# Editing a minibinder against NusB

The target was the transcription antitermination protein NusB from a Gammaproteobacteria bacterium.

Target sequence: MTSPRNRARRLALQALYQWIMSENDPREIAKQLREDAGGRIDLDYFDRLFPAISESRSELQQHLEPVLDGRRLDPVEQAVIWLGTFELAGQPDVPYRVVIDESVELAKVFGATDSYKYVNAVLDKLAPRLRGDEAAAG

Starting binder sequence: MKSELEKEYEKYLKLEEKFTLLWMKSGVSNSIDYSIPEIIKELEAKLYELEDLIEEERKERKKKGEPQ

The two are predicted to dock like this:
Amino acid sequence: MTSPRNRARRLALQALYQWIMSENDPREIAKQLREDAGGRIDLDYFDRLFPAISESRSELQQHLEPVLDGRRLDPVEQAVIWLGTFELAGQPDVPYRVVIDESVELAKVFGATDSYKYVNAVLDKLAPRLRGDEAAAG
Amino acid sequence: MKSELEKEYEKYLKLEEKFTLLWMKSGVSNSIDYSIPEIIKELEAKLYELEDLIEEERKERKKKGEPQ
């Protein structure tokens, strides 16, 4: 069964997709999604994800530049990769394998047919750069 | 083996995921039917009801020594 934290990741994906596609005010996007959200969502975790990501665009792009291959990203791939990158960089209490596995699952559910393979490849390259000892041990 | 409740849960989860994807992509095109978020809320309510029933079913199986 889906956990409240995984529901928070899904809500963050929705917010990111809307923000990437519309460039509306991220605070208004978050407000609307929170008002429409059902119960059993870890909204405290959502608040640690989407608002921070929306303020960290250039930082996330710097992390990703060495591991992206110039392939054009569709908006769902971009949203999932940004979410996973932020969790790898900023949420050390979440094991890196959990971040990758849950990001791949989001891409399987919401992305194009093979998007999950690319998401996995990008985040797998990124993990040792951001989680050094954890990824090497791991 | 999945119970009939667990099979029903998976069916509604897949449906809820499909409407979530539709809402996510339609919300940027301004062609959206505002009933889609209401449908998602109803599907989520059903999923939460099934979660409670599945948890009760698993607790009763533990009490009686039945397989999970």

All structures and outcomes here come from computed predictions, not from measurements.

## M24Y, E51Y and D52Q

The first mutant combined M24Y, E51Y and D52Q, and predicted binding was greatly reduced. Binder M24 had rested against target Q14, Y17 and F110, while E51 formed salt bridges with target R7 and R40, and D52 with R40. The mutant could not be placed reliably, perhaps because it lacked both acids facing those arginines. The starting design remained the baseline.

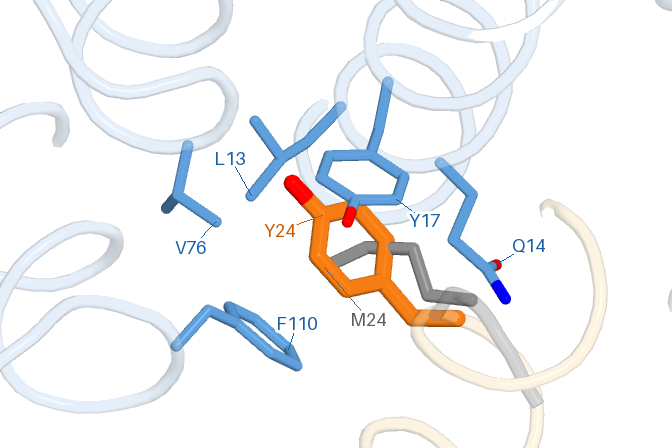
M24Y near target Q14, Y17 and F110, with the old side chain gray, the new one orange and target residues blue. These views use one predicted model apiece and draw its polar contacts as dashes; only those that persist from model to model count as bonds in the text.

## E16R, K25L and E51N

With E16R, K25L and E51N, the modelled interface deteriorated sharply. Binder E16 had paired with target R10, and K25 had grazed target Y17 and V76. No dependable pose emerged, but reversing one acid's charge and neutralizing another probably suited the target's arginines poorly.

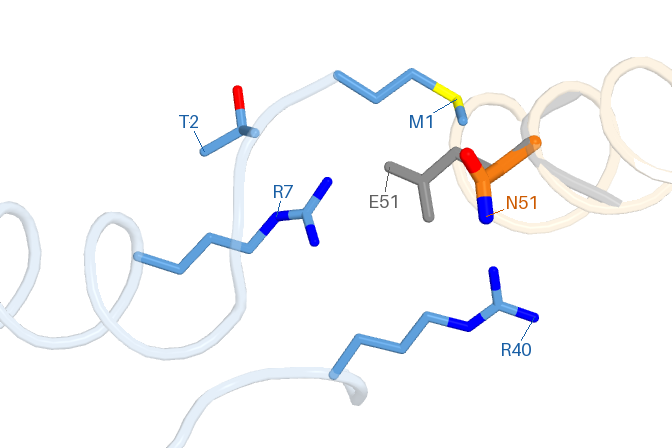
E51N overlaid on the earlier pose, near target M1, R7 and R40.

## L21P, E44Y and E51R

L21P, E44Y and E51R greatly reduced predicted binding. Binder L21 had leaned on target F110, and E44 had brushed target G38. The new contacts were uncertain, although proline could distort the first helix and an arginine at 51 could repel target R7 and R40.

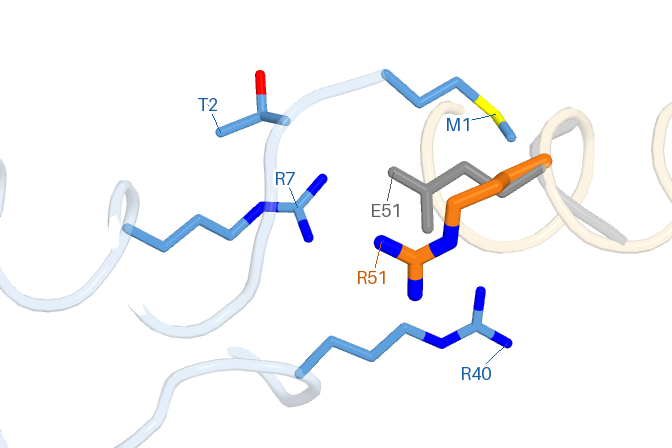
E51R overlaid on the earlier pose, beside target R7 and R40.

## E16N and E51K

Predicted binding was reduced by E16N and E51K. Both edits removed acids that had paired with target arginines, R10 for the first and R7 and R40 for the second. Lost charge pairing was a plausible cause, though the mutant's position was too uncertain to confirm it.

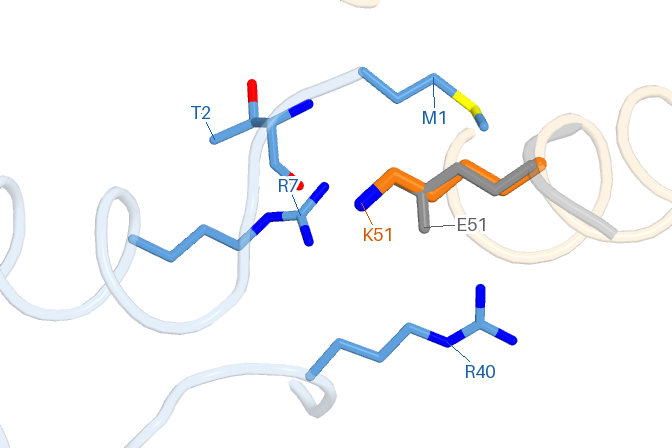
E51K overlaid on the earlier pose, with target M1, R7 and R40.

## E17F, L21R and Y48R

The mutant carrying E17F, L21R and Y48R showed a large reduction in predicted binding. Binder E17 and L21 had touched target V109 and F110 respectively, while Y48 lay against target R7 and R40. No convincing complex was predicted. The added positive charges may have been unwelcome beside both the nonpolar ring and the arginines.

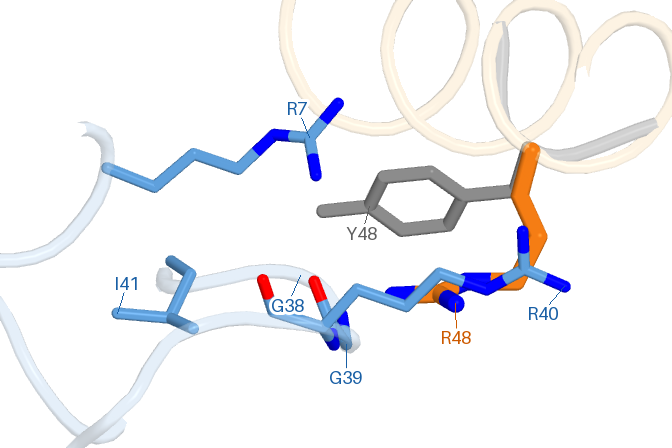
Y48R overlaid on the earlier pose, near target R7, G39 and R40.

## L21Q and M24K

After L21Q and M24K, the modelled interface deteriorated severely. Both original side chains had covered target F110, with M24 also reaching target Q14 and Y17. The mutant lacked a trustworthy pose, which suggested that polar or charged groups were poor substitutes against this aromatic patch.

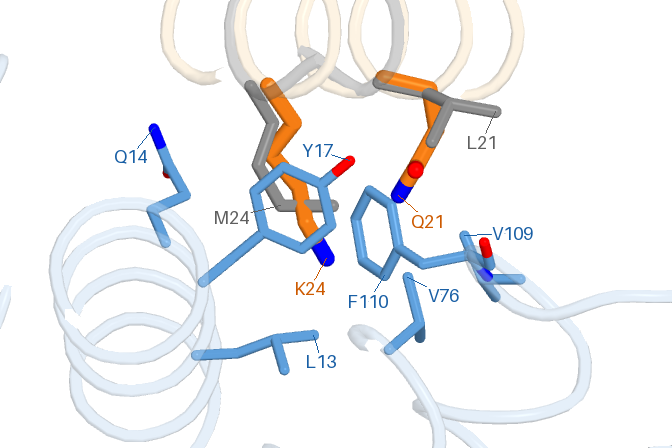
M24K and L21Q overlaid on the earlier pose, near target Q14, Y17 and F110.

## L15I, F19Y and E44Q

With L15I, F19Y and E44Q, predicted binding was improved. Binder positions 15 and 19 had no consistent target contact before or after. The neutral Q44 kept a light touch on target G38 and added one on R10. These faint contacts did not explain the gain, and no edit could be singled out. All three entered the baseline.

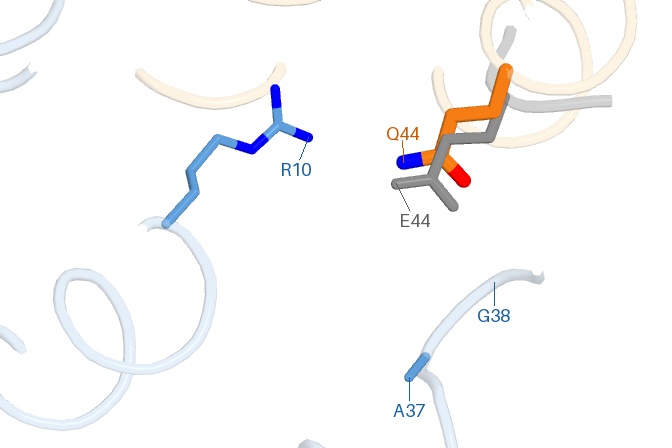
E44Q beside target R10, A37 and G38.

## E17W, K25S and Y48W

E17W, K25S and Y48W reduced predicted binding. Where binder E17 had met target V109, W17 spread across target L13, Q14, Y17 and F110. The short S25 lost the baseline's packing against target Y17. Binder W48 kept its backbone hydrogen bond to target R40 but lost the tyrosine's contact with R7 and hydrogen bond to the G39 backbone.

The binder also shifted, gaining a salt bridge from its K2 to target E105 but losing the one from its E16 to target R10. Accommodating the bulky tryptophans may have cost more than the new contacts returned.

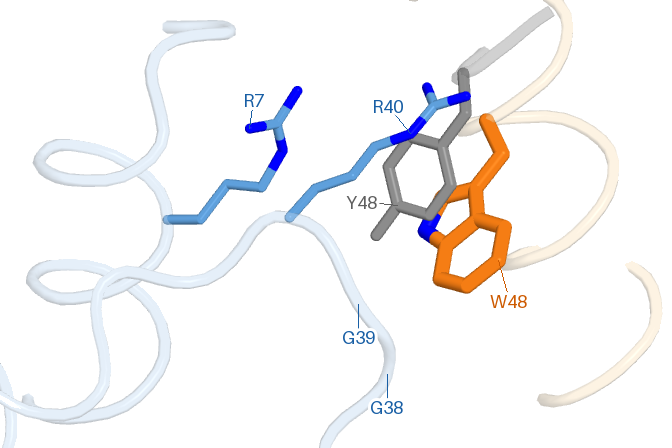
Y48W with target R7, G38, G39 and R40.

## K25F and D52E

Pairing K25F with D52E left predicted binding greatly reduced. Binder K25 had rested on target Y17, and D52 had formed a salt bridge with target R40. With no reliable pose, it was unclear whether the rigid ring, the longer acid or both were responsible.

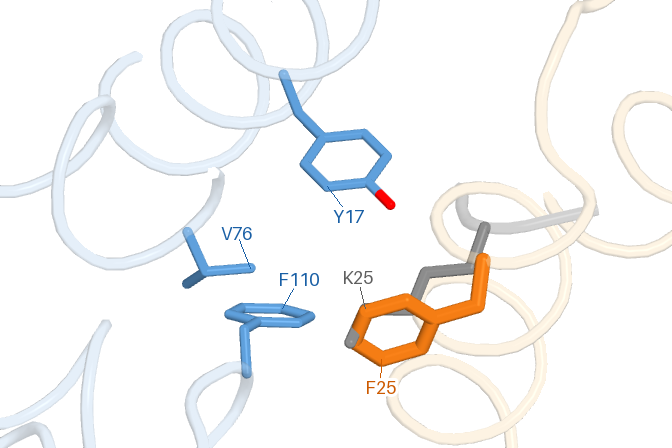
K25F near target Y17, V76 and F110.

## Y48I and D52E

The modelled interface deteriorated sharply with Y48I and D52E. Binder Y48 had spanned target R7, G39 and R40, whereas I48 reached only G39 and made neither hydrogen bond. E52 merely grazed target R40, so keeping the charge did not keep the salt bridge. Binder E51 also lost its bridge to target R7. New contacts from binder W23 to target L33 and binder Q44 to target G38 apparently did not compensate.

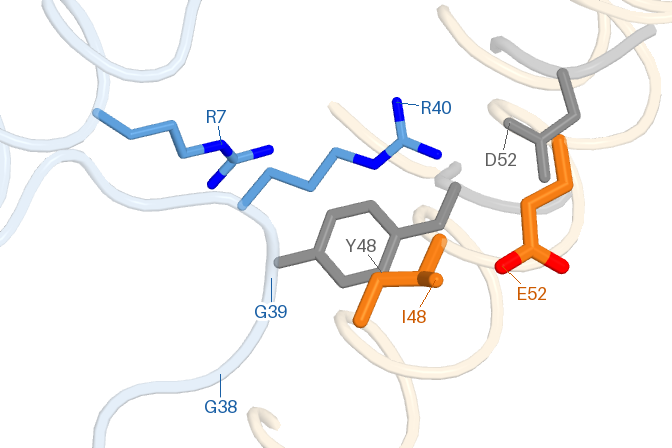
Y48I and D52E beside target R7, G39 and R40.

## Y9R, D52E and I54E

Y9R, D52E and I54E together brought a large reduction in predicted binding. Binder Y9 and I54 had both contacted target M1, and Y9 had hydrogen-bonded to the backbone of target T2. The mutant's placement was unresolved. Charged groups probably made poor neighbours for the methionine, and D52E may again have disturbed the pairing with target R40.

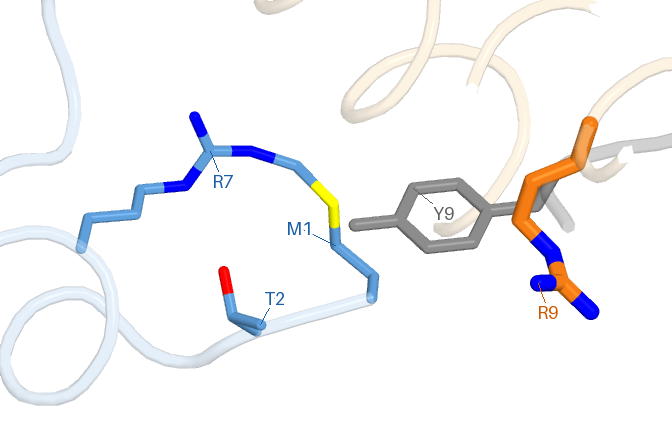
Y9R near target M1, T2 and R7.

## G27S and N30K

After G27S and N30K, the modelled interface improved. Binder G27 had made no lasting target contact, but serine supplied a hydroxyl and formed a hydrogen bond with target Q18. Loop position 30 had no steady partner on the target in either form, while binder K41 gained packing against target D36. The new hydrogen bond was a plausible contributor, though the edits were not tested separately. Both joined the baseline.

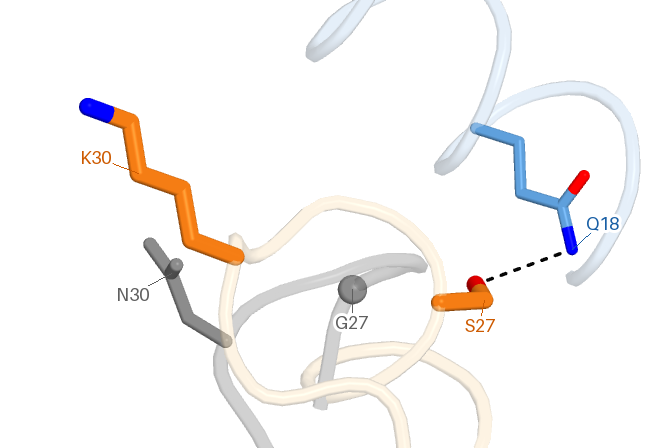
G27S and N30K with target Q18.

## L21R, E51K and D52P

Predicted binding was greatly reduced in the L21R, E51K and D52P mutant. The edits replaced a nonpolar partner of target F110 and both acids paired with target R40. No pose could be trusted, but charge repulsion and a proline in the second helix were likely liabilities.

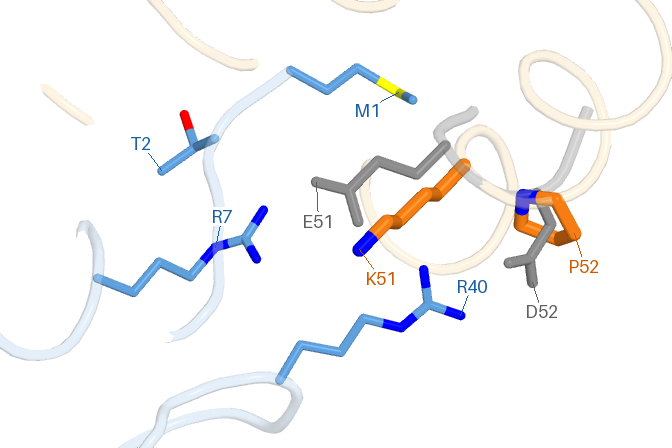
E51K and D52P overlaid on the earlier pose, near target R7 and R40.

## T20I, E42K and L47M

T20I, E42K and L47M improved predicted binding. Binder T20 had contacted target R10, Q14 and F110. I20 kept the latter two, and its wholly nonpolar side chain may have suited the F110 ring better. Binder position 42 still had no regular target contact, while M47 now brushed target R7. Elsewhere, binder E16 gained a salt bridge with target R7, and binder V28 gained contact with target Y17. The three edits entered the baseline together, their individual contributions unknown.

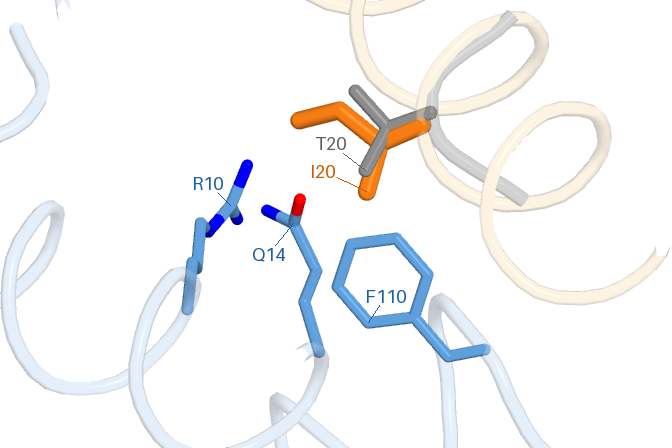
T20I beside target R10, Q14 and F110.

## Y9F, P37S and E55F

With Y9F, P37S and E55F, the modelled interface deteriorated severely. Binder F9 still lay against target M1 but, lacking the hydroxyl, lost the hydrogen bonds to target R7 and the T2 backbone. S37 met target D36 more fully than proline had, while F55 lost a faint contact with target M1. Despite some gains elsewhere, binder Y48 also lost its hydrogen bond to target G39. The missing hydrogen bonds may have mattered most, though Y9F was not isolated.

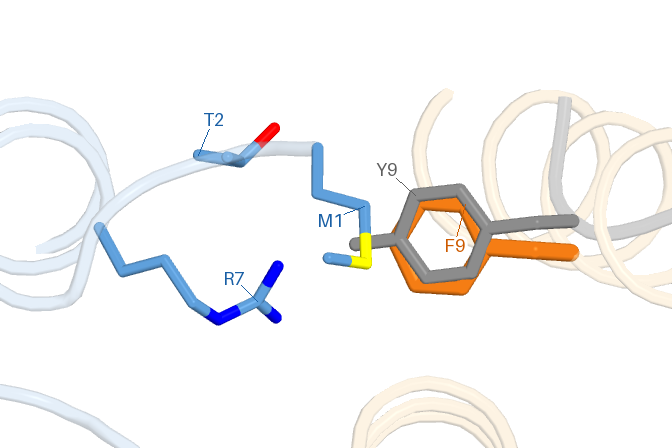
Y9F with target M1, T2 and R7.

## E16W, I20F and M24Y

Introducing E16W, I20F and M24Y greatly reduced predicted binding. Binder E16 had paired with target R7, I20 had contacted target Q14 and F110, and M24 target Q14 and Y17. The mutant had no well-defined position. Three aromatic side chains may have crowded this helix face, besides removing a salt bridge.

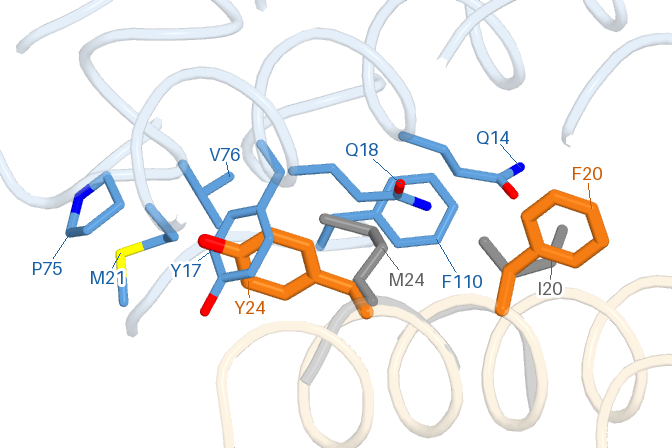
M24Y and I20F overlaid on the earlier pose, near target Q14, Y17 and F110.

## P37I and Y48I

The modelled interface deteriorated with P37I and Y48I. Binder I37 settled against target D36, which proline had only skimmed, and binder W23 gained contacts. I48 still touched target G39 and R40 but lost R7 and both hydrogen bonds. As in the earlier Y48I mutant, binder E51 lost its bridge to target R7, suggesting that the tyrosine helped position that arginine.

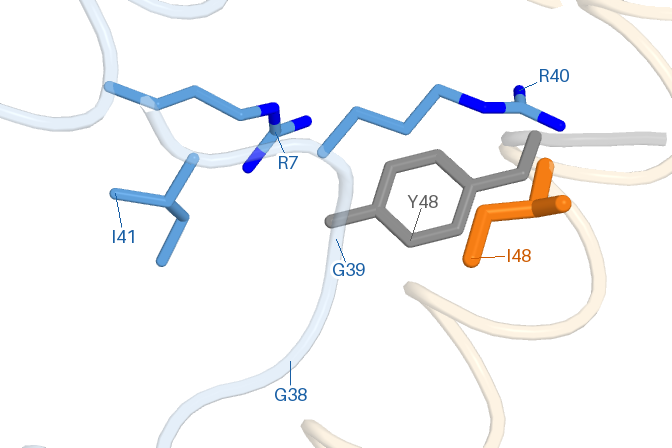
Y48I near target R7, G39 and R40.

## E16R and V28A

E16R with V28A left predicted binding greatly reduced. Binder E16 had paired with target R7, and V28 had nestled against target Y17, Q18 and M21. The new contacts could not be established, but charge reversal and a smaller nonpolar surface could each have contributed.

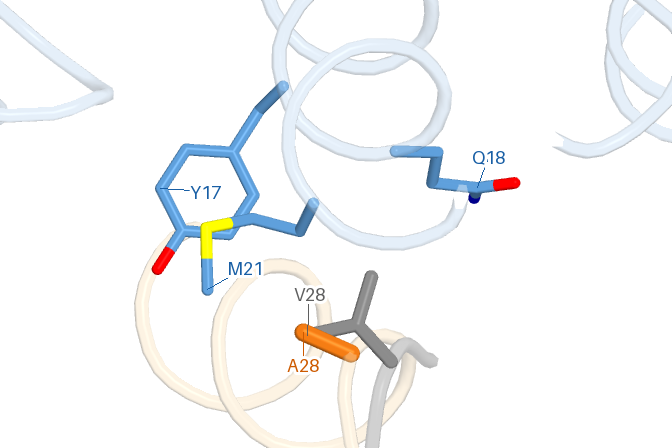
V28A beside target Y17, Q18 and M21.

## The final design

The best design carried L15I, F19Y, T20I, G27S, N30K, E42K, E44Q and L47M. Its predicted binding was greatly improved over the start, and its interface was modelled with confidence.

Final binder sequence: MKSELEKEYEKYLKIEEKYILLWMKSSVSKSIDYSIPEIIKKLQAKMYELEDLIEEERKERKKKGEPQ

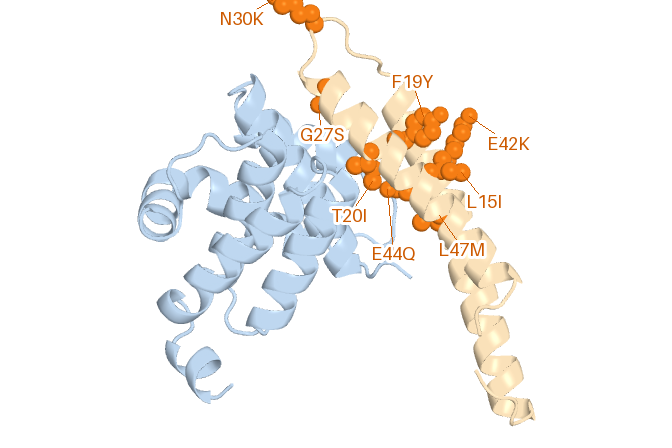
The final complex, with the target pale blue, the binder pale orange and side chains that differ from the start as orange spheres.

## What NusB wants from a binder

The predictions favored acids facing the target's arginines: binder E16 at R7, E17 at R10, E51 at R7 and R40, and the short D52 at R40. They also favored binder tyrosines that both packed and hydrogen-bonded, with Y48 at target R7, G39 and R40, and Y9 at target M1, T2 and R7, helped by the nonpolar I54 against M1.

Along target Q14, Y17, M21 and F110, the preferred designs offered moderately sized nonpolar side chains, I20, L21, M24 and V28, with a small polar S27 beside target Q18.

Because edits always came in groups, these preferences were inferences. The predictions disfavored mutants that removed or reversed the acids, lengthened D52, replaced either interface tyrosine, added helical prolines, or put charges or bulky rings on the binder's nonpolar face.